Substitutions in a nanobody designed against a DUF2249 domain-containing protein

The chosen site on this DUF2249 domain-containing protein posed a problem of mixed chemistry. Its largely helical surface set hydrophobic side chains beside glutamines and charged groups, so a binder had to cover the former while satisfying the latter. All structures and outcomes below came from computational prediction, and none was tested experimentally.

Target sequence: MAQENIELSEKPGDSGCACGHHHVEFPELDVQQIPGEVRHATIFGALEAIQPGRGLIIRTTHDPIPLLQQLGQRHPGKYNMEYLERGPQQWRIQFTLA

Starting nanobody sequence: QVQLVESGGGSVQPGESLRLSCQASGRNSNLNVMAWYRQAPGKQRELVARIYYYGLPVYGDSAWGRFTISRDNTRNTVYLQMTSLNVEDTAVYYCNGLKIAPGSFDDMTAYWGRGTQVTVSS

Computed backbone of the complex, before any changes:
Amino acid sequence: MAQENIELSEKPGDSGCACGHHHVEFPELDVQQIPGEVRHATIFGALEAIQPGRGLIIRTTHDPIPLLQQLGQRHPGKYNMEYLERGPQQWRIQFTLA
Amino acid sequence: QVQLVESGGGSVQPGESLRLSCQASGRNSNLNVMAWYRQAPGKQRELVARIYYYGLPVYGDSAWGRFTISRDNTRNTVYLQMTSLNVEDTAVYYCNGLKIAPGSFDDMTAYWGRGTQVTVSS
């Protein structure tokens, strides 16, 4: 069996930031790697655990309309949301506390 | 069982404004997400604007700050205010609505209106 490096890379592509010097890189959660049975609870648990000054990026294979509706309905006004990537192959949405 | 009925389309000259409306009716017509899409001849259908039940709008590239989406949840109605219209806005505009089950990302139903024609010509 081949031994693999399993270190996660936390360096997304360098773009979008106007500062150009220091980036706060947030963890990225790949929705497709979460088993379907626990996907909803896992994603909401992660989003609800965001601390001030921190954030989370959700990566999906489609526009996560149900997530955005359910999150905003459950926690009105709590999150800032920014699309970092809008498909067609993947969507990446950044969540921070408002 | 949910019906979406668009109104407000028509012919206008460049620079003019139109307001589209779409009312949802029938059982379970309190839709979680409502949206406008458009399709011009020879082009793929594209999102114009979406609005969530709690009021968050999301705009597609075609709206370019010229369009405003809003909704009245007591009347199950979504609106699209279009200003500074140009010839490239000529398309059929479709109302879209989603009913989304709580606690799931996969359990949703989409509803579509028949569309309303918007024609911008000089």

Residues are numbered sequentially along each chain, without an antibody numbering scheme. In the starting model, the binder's CDR1 and CDR2 loops lay along the target helix bearing Ile65, Leu68 and Gln69, while CDR3 reached across to the helix bearing His40. Each mutant was made from the working design, the best so far, and compared with it. All substitutions were in the binder.

1. D107E, in CDR3, was predicted to diminish binding. Neither aspartate nor the longer glutamate made steady contact with the target. Elsewhere, binder Tyr54 lost its packing against target Leu68 and Gln69, and the backbone of binder Ala101 lost its hydrogen bond to target Gln70. The effect may have been indirect, through loop shape, and Asp107 was retained.

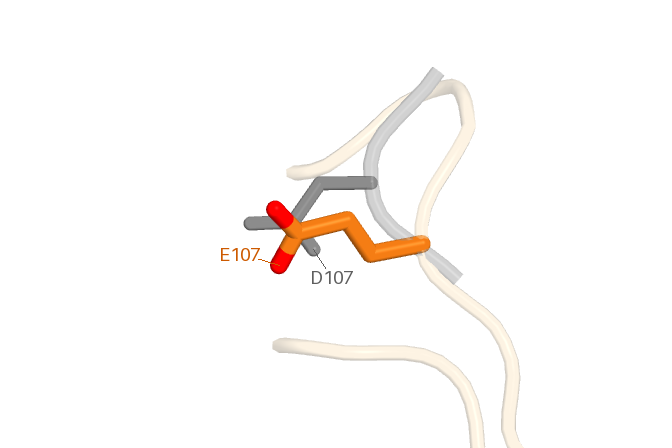
D107E, with no target residue near enough to draw; close-ups show the old side chain in gray, the new one in orange and target residues in blue. The close-ups each come from a single predicted structure, whose polar contacts are dashed; the text follows the consensus of the predictions, so the two can differ.

2. K99Q, in CDR3, left predicted binding about the same. It removed a positive charge at a position that had no steady target contact before or after. Binder Tyr54 gave up its contacts with target Leu68 and Gln69 and met Gln73 instead, so such shifts alone did not necessarily signal a loss. Lys99 stayed.

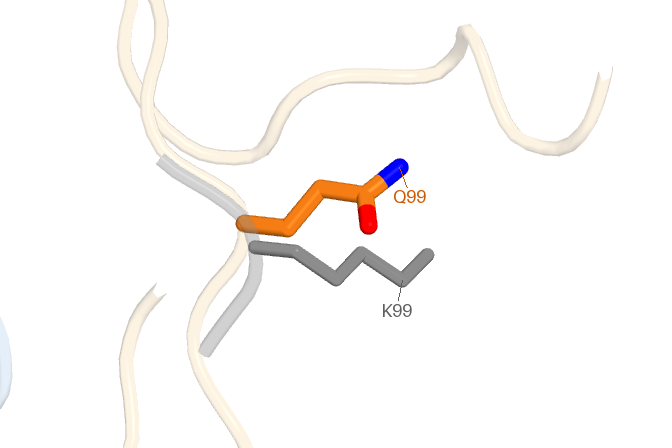
K99Q, with no target residue near enough to draw.

3. Y54K, in CDR2, was predicted to diminish binding greatly. The tyrosine had packed against target Leu68, Gln69 and Gly72 and hydrogen-bonded to the Leu68 backbone, whereas the mutant could not be placed reliably on the target. Glycine leaves an open patch on a helix, which a flat ring probably covered better than a flexible, charged chain could. Tyr54 was kept.

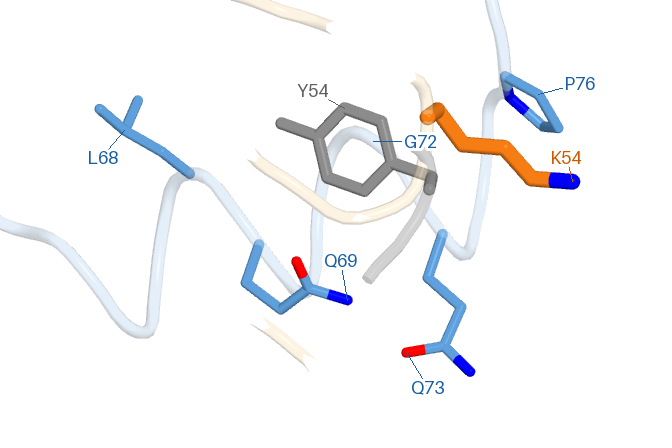
Y54K beside target Leu68, Gln69, Gly72, Gln73 and Pro76.

4. Combining R50K in CDR2 with G103A and F105D in CDR3 sharply diminished predicted binding, and no dependable complex emerged. Binder Arg50 had formed a salt bridge with target Asp63 and packed on Ile65, while Gly103 had only grazed target His40 and Gln70. Binder Phe105 had nestled among target Arg39, His40, Ile43, Phe44, Pro66, Leu67 and Gln70. A carboxylate in that largely hydrophobic pocket was a plausible liability, but the substitutions were not separated, and none was adopted.

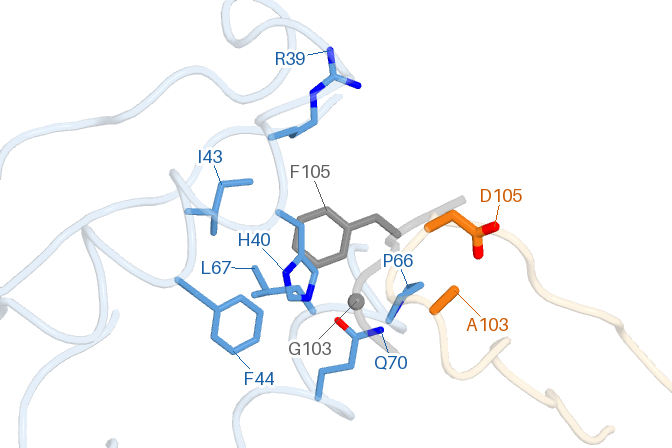
F105D and G103A, laid onto the earlier design's pose, with target Arg39, His40, Ile43, Phe44, Pro66, Leu67 and Gln70.

5. F105I was predicted to diminish binding. Of the target residues around the phenylalanine, isoleucine reached only His40 and Leu67. The binder also lost the Ala101 hydrogen bond to target Gln70 and the packing of Tyr54 on target Leu68. Hydrophobicity alone appeared insufficient in a pocket that suited a broad ring, and Phe105 remained.

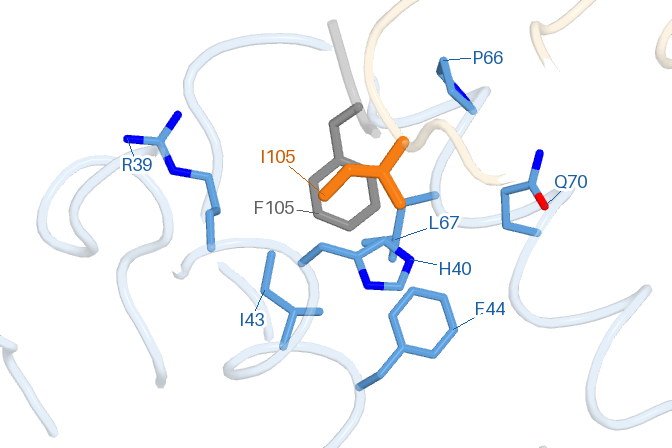
F105I among target Arg39, His40, Ile43, Phe44, Pro66, Leu67 and Gln70.

6. For R50M and Y54L in CDR2, together with S104T in CDR3, predicted binding was greatly diminished and the complex became uncertain. Methionine could not reproduce the salt bridge to target Asp63, and leucine lacked the tyrosine's ring and hydroxyl. Binder Ser104 had bonded to target Gln70 through its backbone, which threonine could in principle also do. The CDR2 substitutions were thus the likelier causes, and the working design was unchanged.

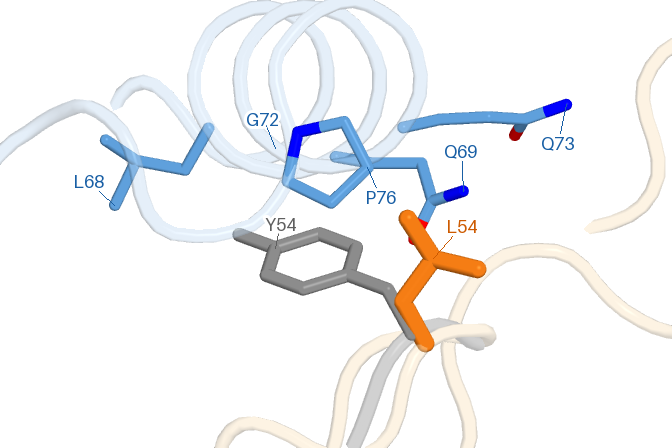
Y54L, laid onto the earlier design's pose, with target Leu68, Gln69, Gly72, Gln73 and Pro76.

7. Y54R was predicted to diminish binding severely. As with lysine, no trustworthy arrangement replaced the one in which tyrosine covered target Leu68, Gln69 and Gly72. Arginine has a planar tip and donates hydrogen bonds, but these features apparently did not replace a neutral aromatic ring on this uncharged patch. The tyrosine stayed.

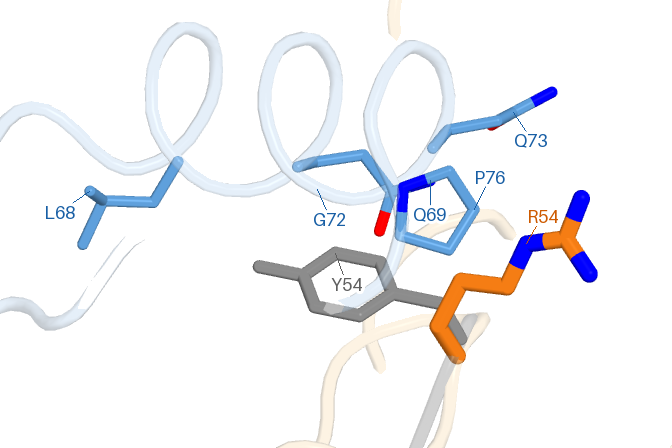
Y54R, laid onto the earlier design's pose, with target Leu68, Gln69, Gly72, Gln73 and Pro76.

8. L31I and N32D in CDR1, with A110E in CDR3, were predicted to boost binding. Binder Asp32 packed on target Gln69 as the asparagine had, and positions 31 and 110 remained without steady target contact. The only addition was packing between binder Tyr54 and target Gln73. Added negative charge or altered loop shape might have helped, but the contacts did not explain the gain or single out a substitution. This mutant became the working design.

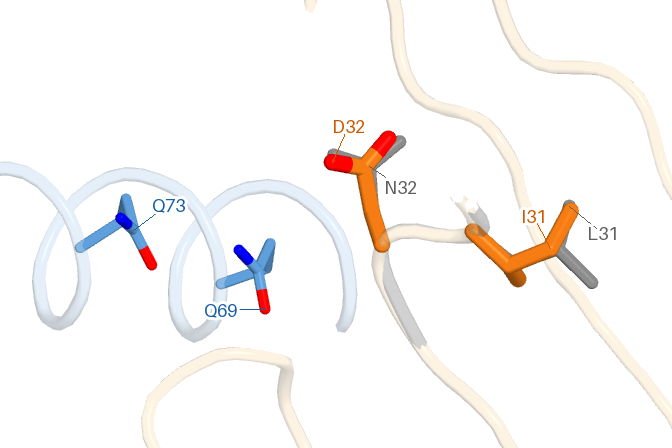
N32D and L31I, with target Gln69 and Gln73.

9. Predicted binding diminished with Y53N and Y54S in CDR2 plus F105I in CDR3. Binder Asn53 preserved the tyrosine's backbone hydrogen bond to target Gln69. Ser54, however, touched only target Gly72 and lost the bond to Leu68, while Ile105 reached only target Arg39 and His40. The bond from binder Ala101 to target Gln70 also disappeared. Reduced coverage at positions 54 and 105 was the likely cause, and the mutant was set aside.

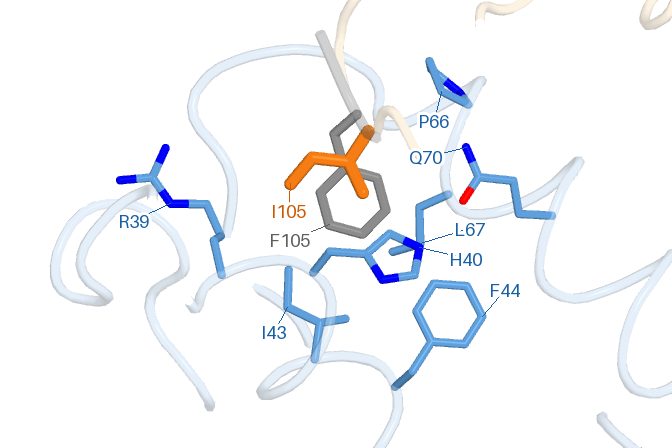
F105I with target Arg39, His40, Ile43, Phe44, Pro66, Leu67 and Gln70.

10. R50K, Y52R and Y53R, all in CDR2, were predicted to diminish binding greatly, leaving no reliable model of the complex. Binder Tyr52 had rested on target Ile65, Leu68 and Gln69, a mostly nonpolar surface ill suited to a charge. Lysine at 50 kept the charge but not the reach of arginine toward target Asp63, and Arg53 added another charge close by. Their individual effects were unresolved, and none was carried forward.

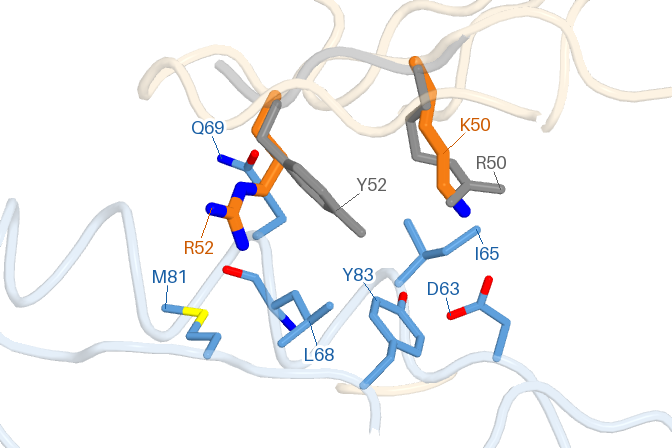
Y52R and R50K, laid onto the earlier design's pose, with target Asp63, Ile65, Leu68, Gln69, Met81 and Tyr83.

11. On its own, R50Q caused a large drop in predicted binding. Glutamine lost the salt bridge to target Asp63 and only brushed Ile65, and binder Ala101 lost its bond to target Gln70. This suggested that arginine supplied both a complementary charge and a chain long enough to pack, consistent with the earlier mutants containing lysine or methionine here. Arg50 was retained.

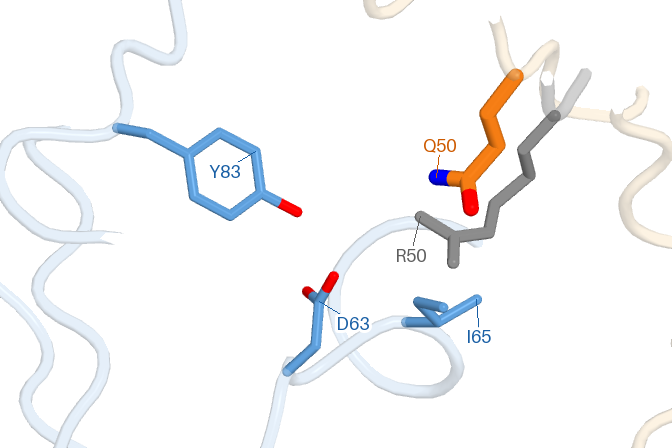
R50Q with target Asp63, Ile65 and Tyr83.

12. Y52F and Y54H in CDR2, with F105M in CDR3, were predicted to diminish binding. Binder Phe52 kept the tyrosine's packing on target Ile65, Leu68 and Gln69, so those contacts did not need the hydroxyl. The smaller His54 touched only target Gly72, and Met105 only target His40 and Leu67. The binder's Ala101 hydrogen bond was again absent. The loss probably arose at positions 54 and 105, and the mutant was not kept.

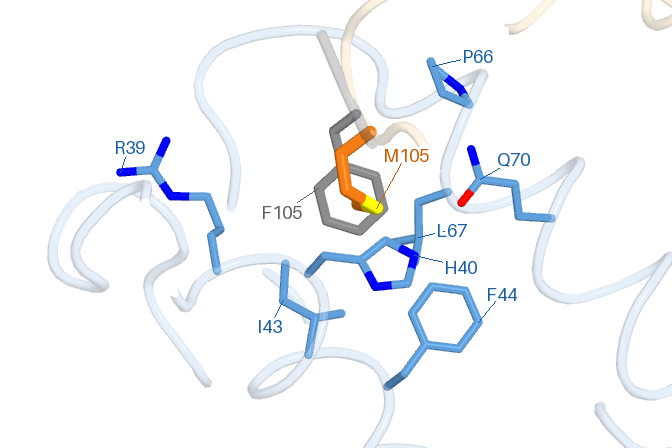
F105M with target Arg39, His40, Ile43, Phe44, Pro66, Leu67 and Gln70.

13. With Y52M and Y54K in CDR2 and L98I in CDR3, predicted binding was severely diminished, and the binder's placement was unresolved. Both tyrosine rings had lain on the target helix around Leu68, and binder Leu98 had packed on target Ile65. Y54K alone had already caused a large predicted loss, so little could be inferred about the other substitutions. The working design stood.

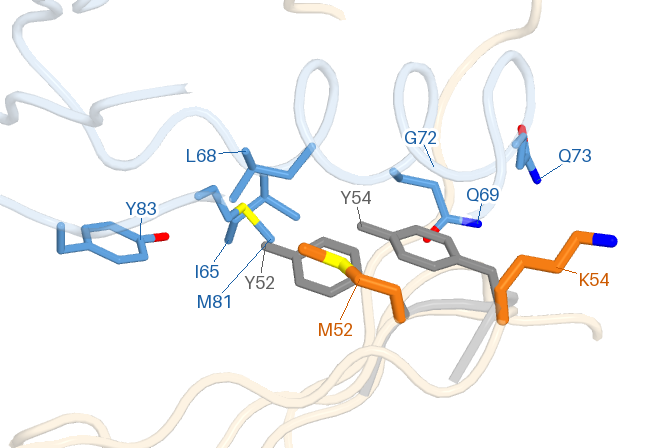
Y54K and Y52M with target Ile65, Leu68, Gln69, Gly72, Gln73, Met81 and Tyr83.

14. Y53R in CDR2, with S104F and F105Y in CDR3, was predicted to diminish binding greatly. Binder Arg53 and Phe104 kept their backbone bonds to target Gln69 and Gln70, respectively. Tyr105 still met target Arg39, Ile43 and Leu67, but exchanged His40, Phe44, Pro66 and Gln70 for His62 and Pro64. The binder also lost the Ala101 bond and Tyr54's packing on target Leu68. The new hydroxyl or the bulky neighbor may have displaced the ring, though neither was tested alone. All three substitutions were dropped.

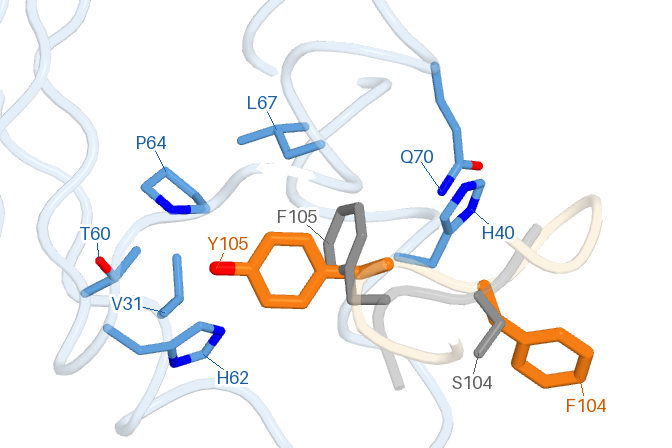
F105Y and S104F with target Val31, His40, Thr60, His62, Pro64, Leu67 and Gln70.

15. S104R, in CDR3, was predicted to boost binding. Arginine kept the serine's backbone hydrogen bond to target Gln70, and binder Ile100 gained packing on that same glutamine. Because the new side chain formed no salt bridge with the target, the benefit may have come from a better-seated loop. Arg104 entered the working design.

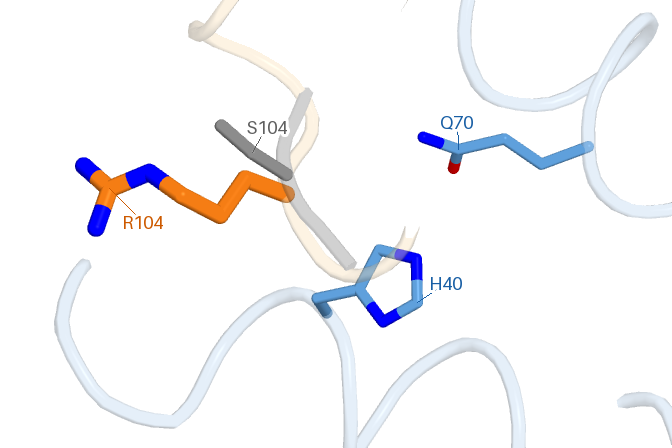
S104R with target His40 and Gln70.

16. Y53S, in CDR2, gave a boost in predicted binding. The tyrosine had engaged target Gln69 only through its backbone. Serine preserved that bond and added a side-chain hydrogen bond to the same residue. Its short reach probably placed a hydroxyl where the glutamine could use it, which asparagine and arginine had not achieved in earlier combinations. Ser53 was carried forward.

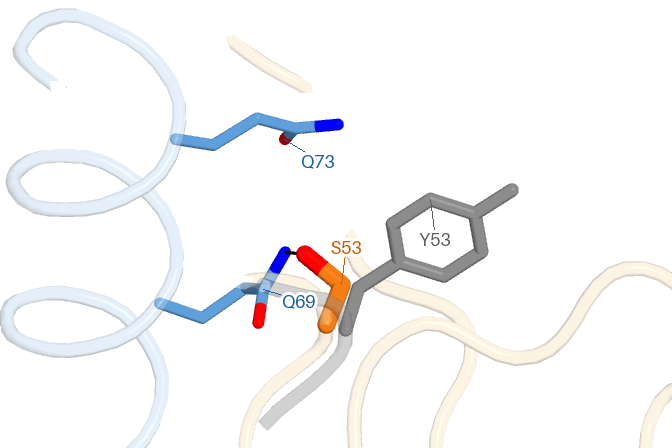
Y53S with target Gln69 and Gln73.

The best design overall carried L31I, N32D, Y53S, S104R and A110E, and was predicted to bind far better than the starting nanobody. Its confidently modelled interface also included binder Val58 packing on target Tyr83 and a backbone hydrogen bond from binder Tyr59 to target Arg86.

Final nanobody sequence: QVQLVESGGGSVQPGESLRLSCQASGRNSNIDVMAWYRQAPGKQRELVARIYSYGLPVYGDSAWGRFTISRDNTRNTVYLQMTSLNVEDTAVYYCNGLKIAPGRFDDMTEYWGRGTQVTVSS

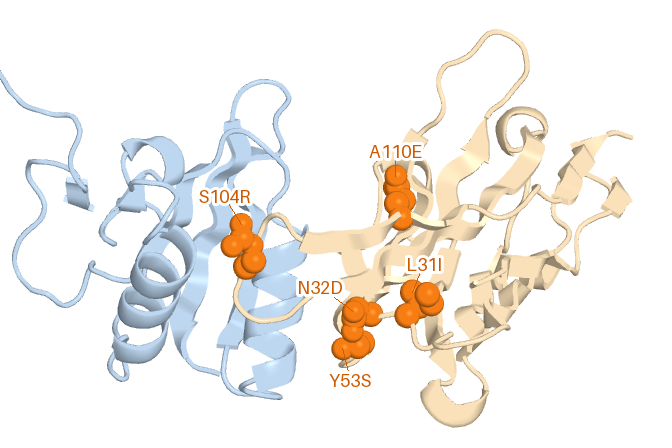
The whole final complex, with the target in pale blue, the binder in pale orange and side chains that differ from the start as orange spheres.

For this target, the predictions favored an interface carried by three binder residues: Arg50 pairing with target Asp63, Tyr54 covering the target helix around Leu68 and Gly72, and Phe105 filling the pocket lined by target Ile43, Phe44 and Leu67. Around them, an aromatic ring at binder position 52 and the nonpolar Val33, Leu98 and Ile100 covered the surface around target Ile65 and Pro66. Target Gln69 was well served by a small hydroxyl side chain at binder position 53, and target Gln70 by backbone bonds from positions 101 and 104, with arginine favored at 104. The Ala101 bond was missing from every weakened mutant that could still be placed. The predictions argued against replacing Arg50, putting a positive charge or a smaller side chain at 54, or exchanging Phe105 for a nonaromatic residue. They also cautioned against assuming that a conservative substitution outside the interface, such as D107E, is harmless.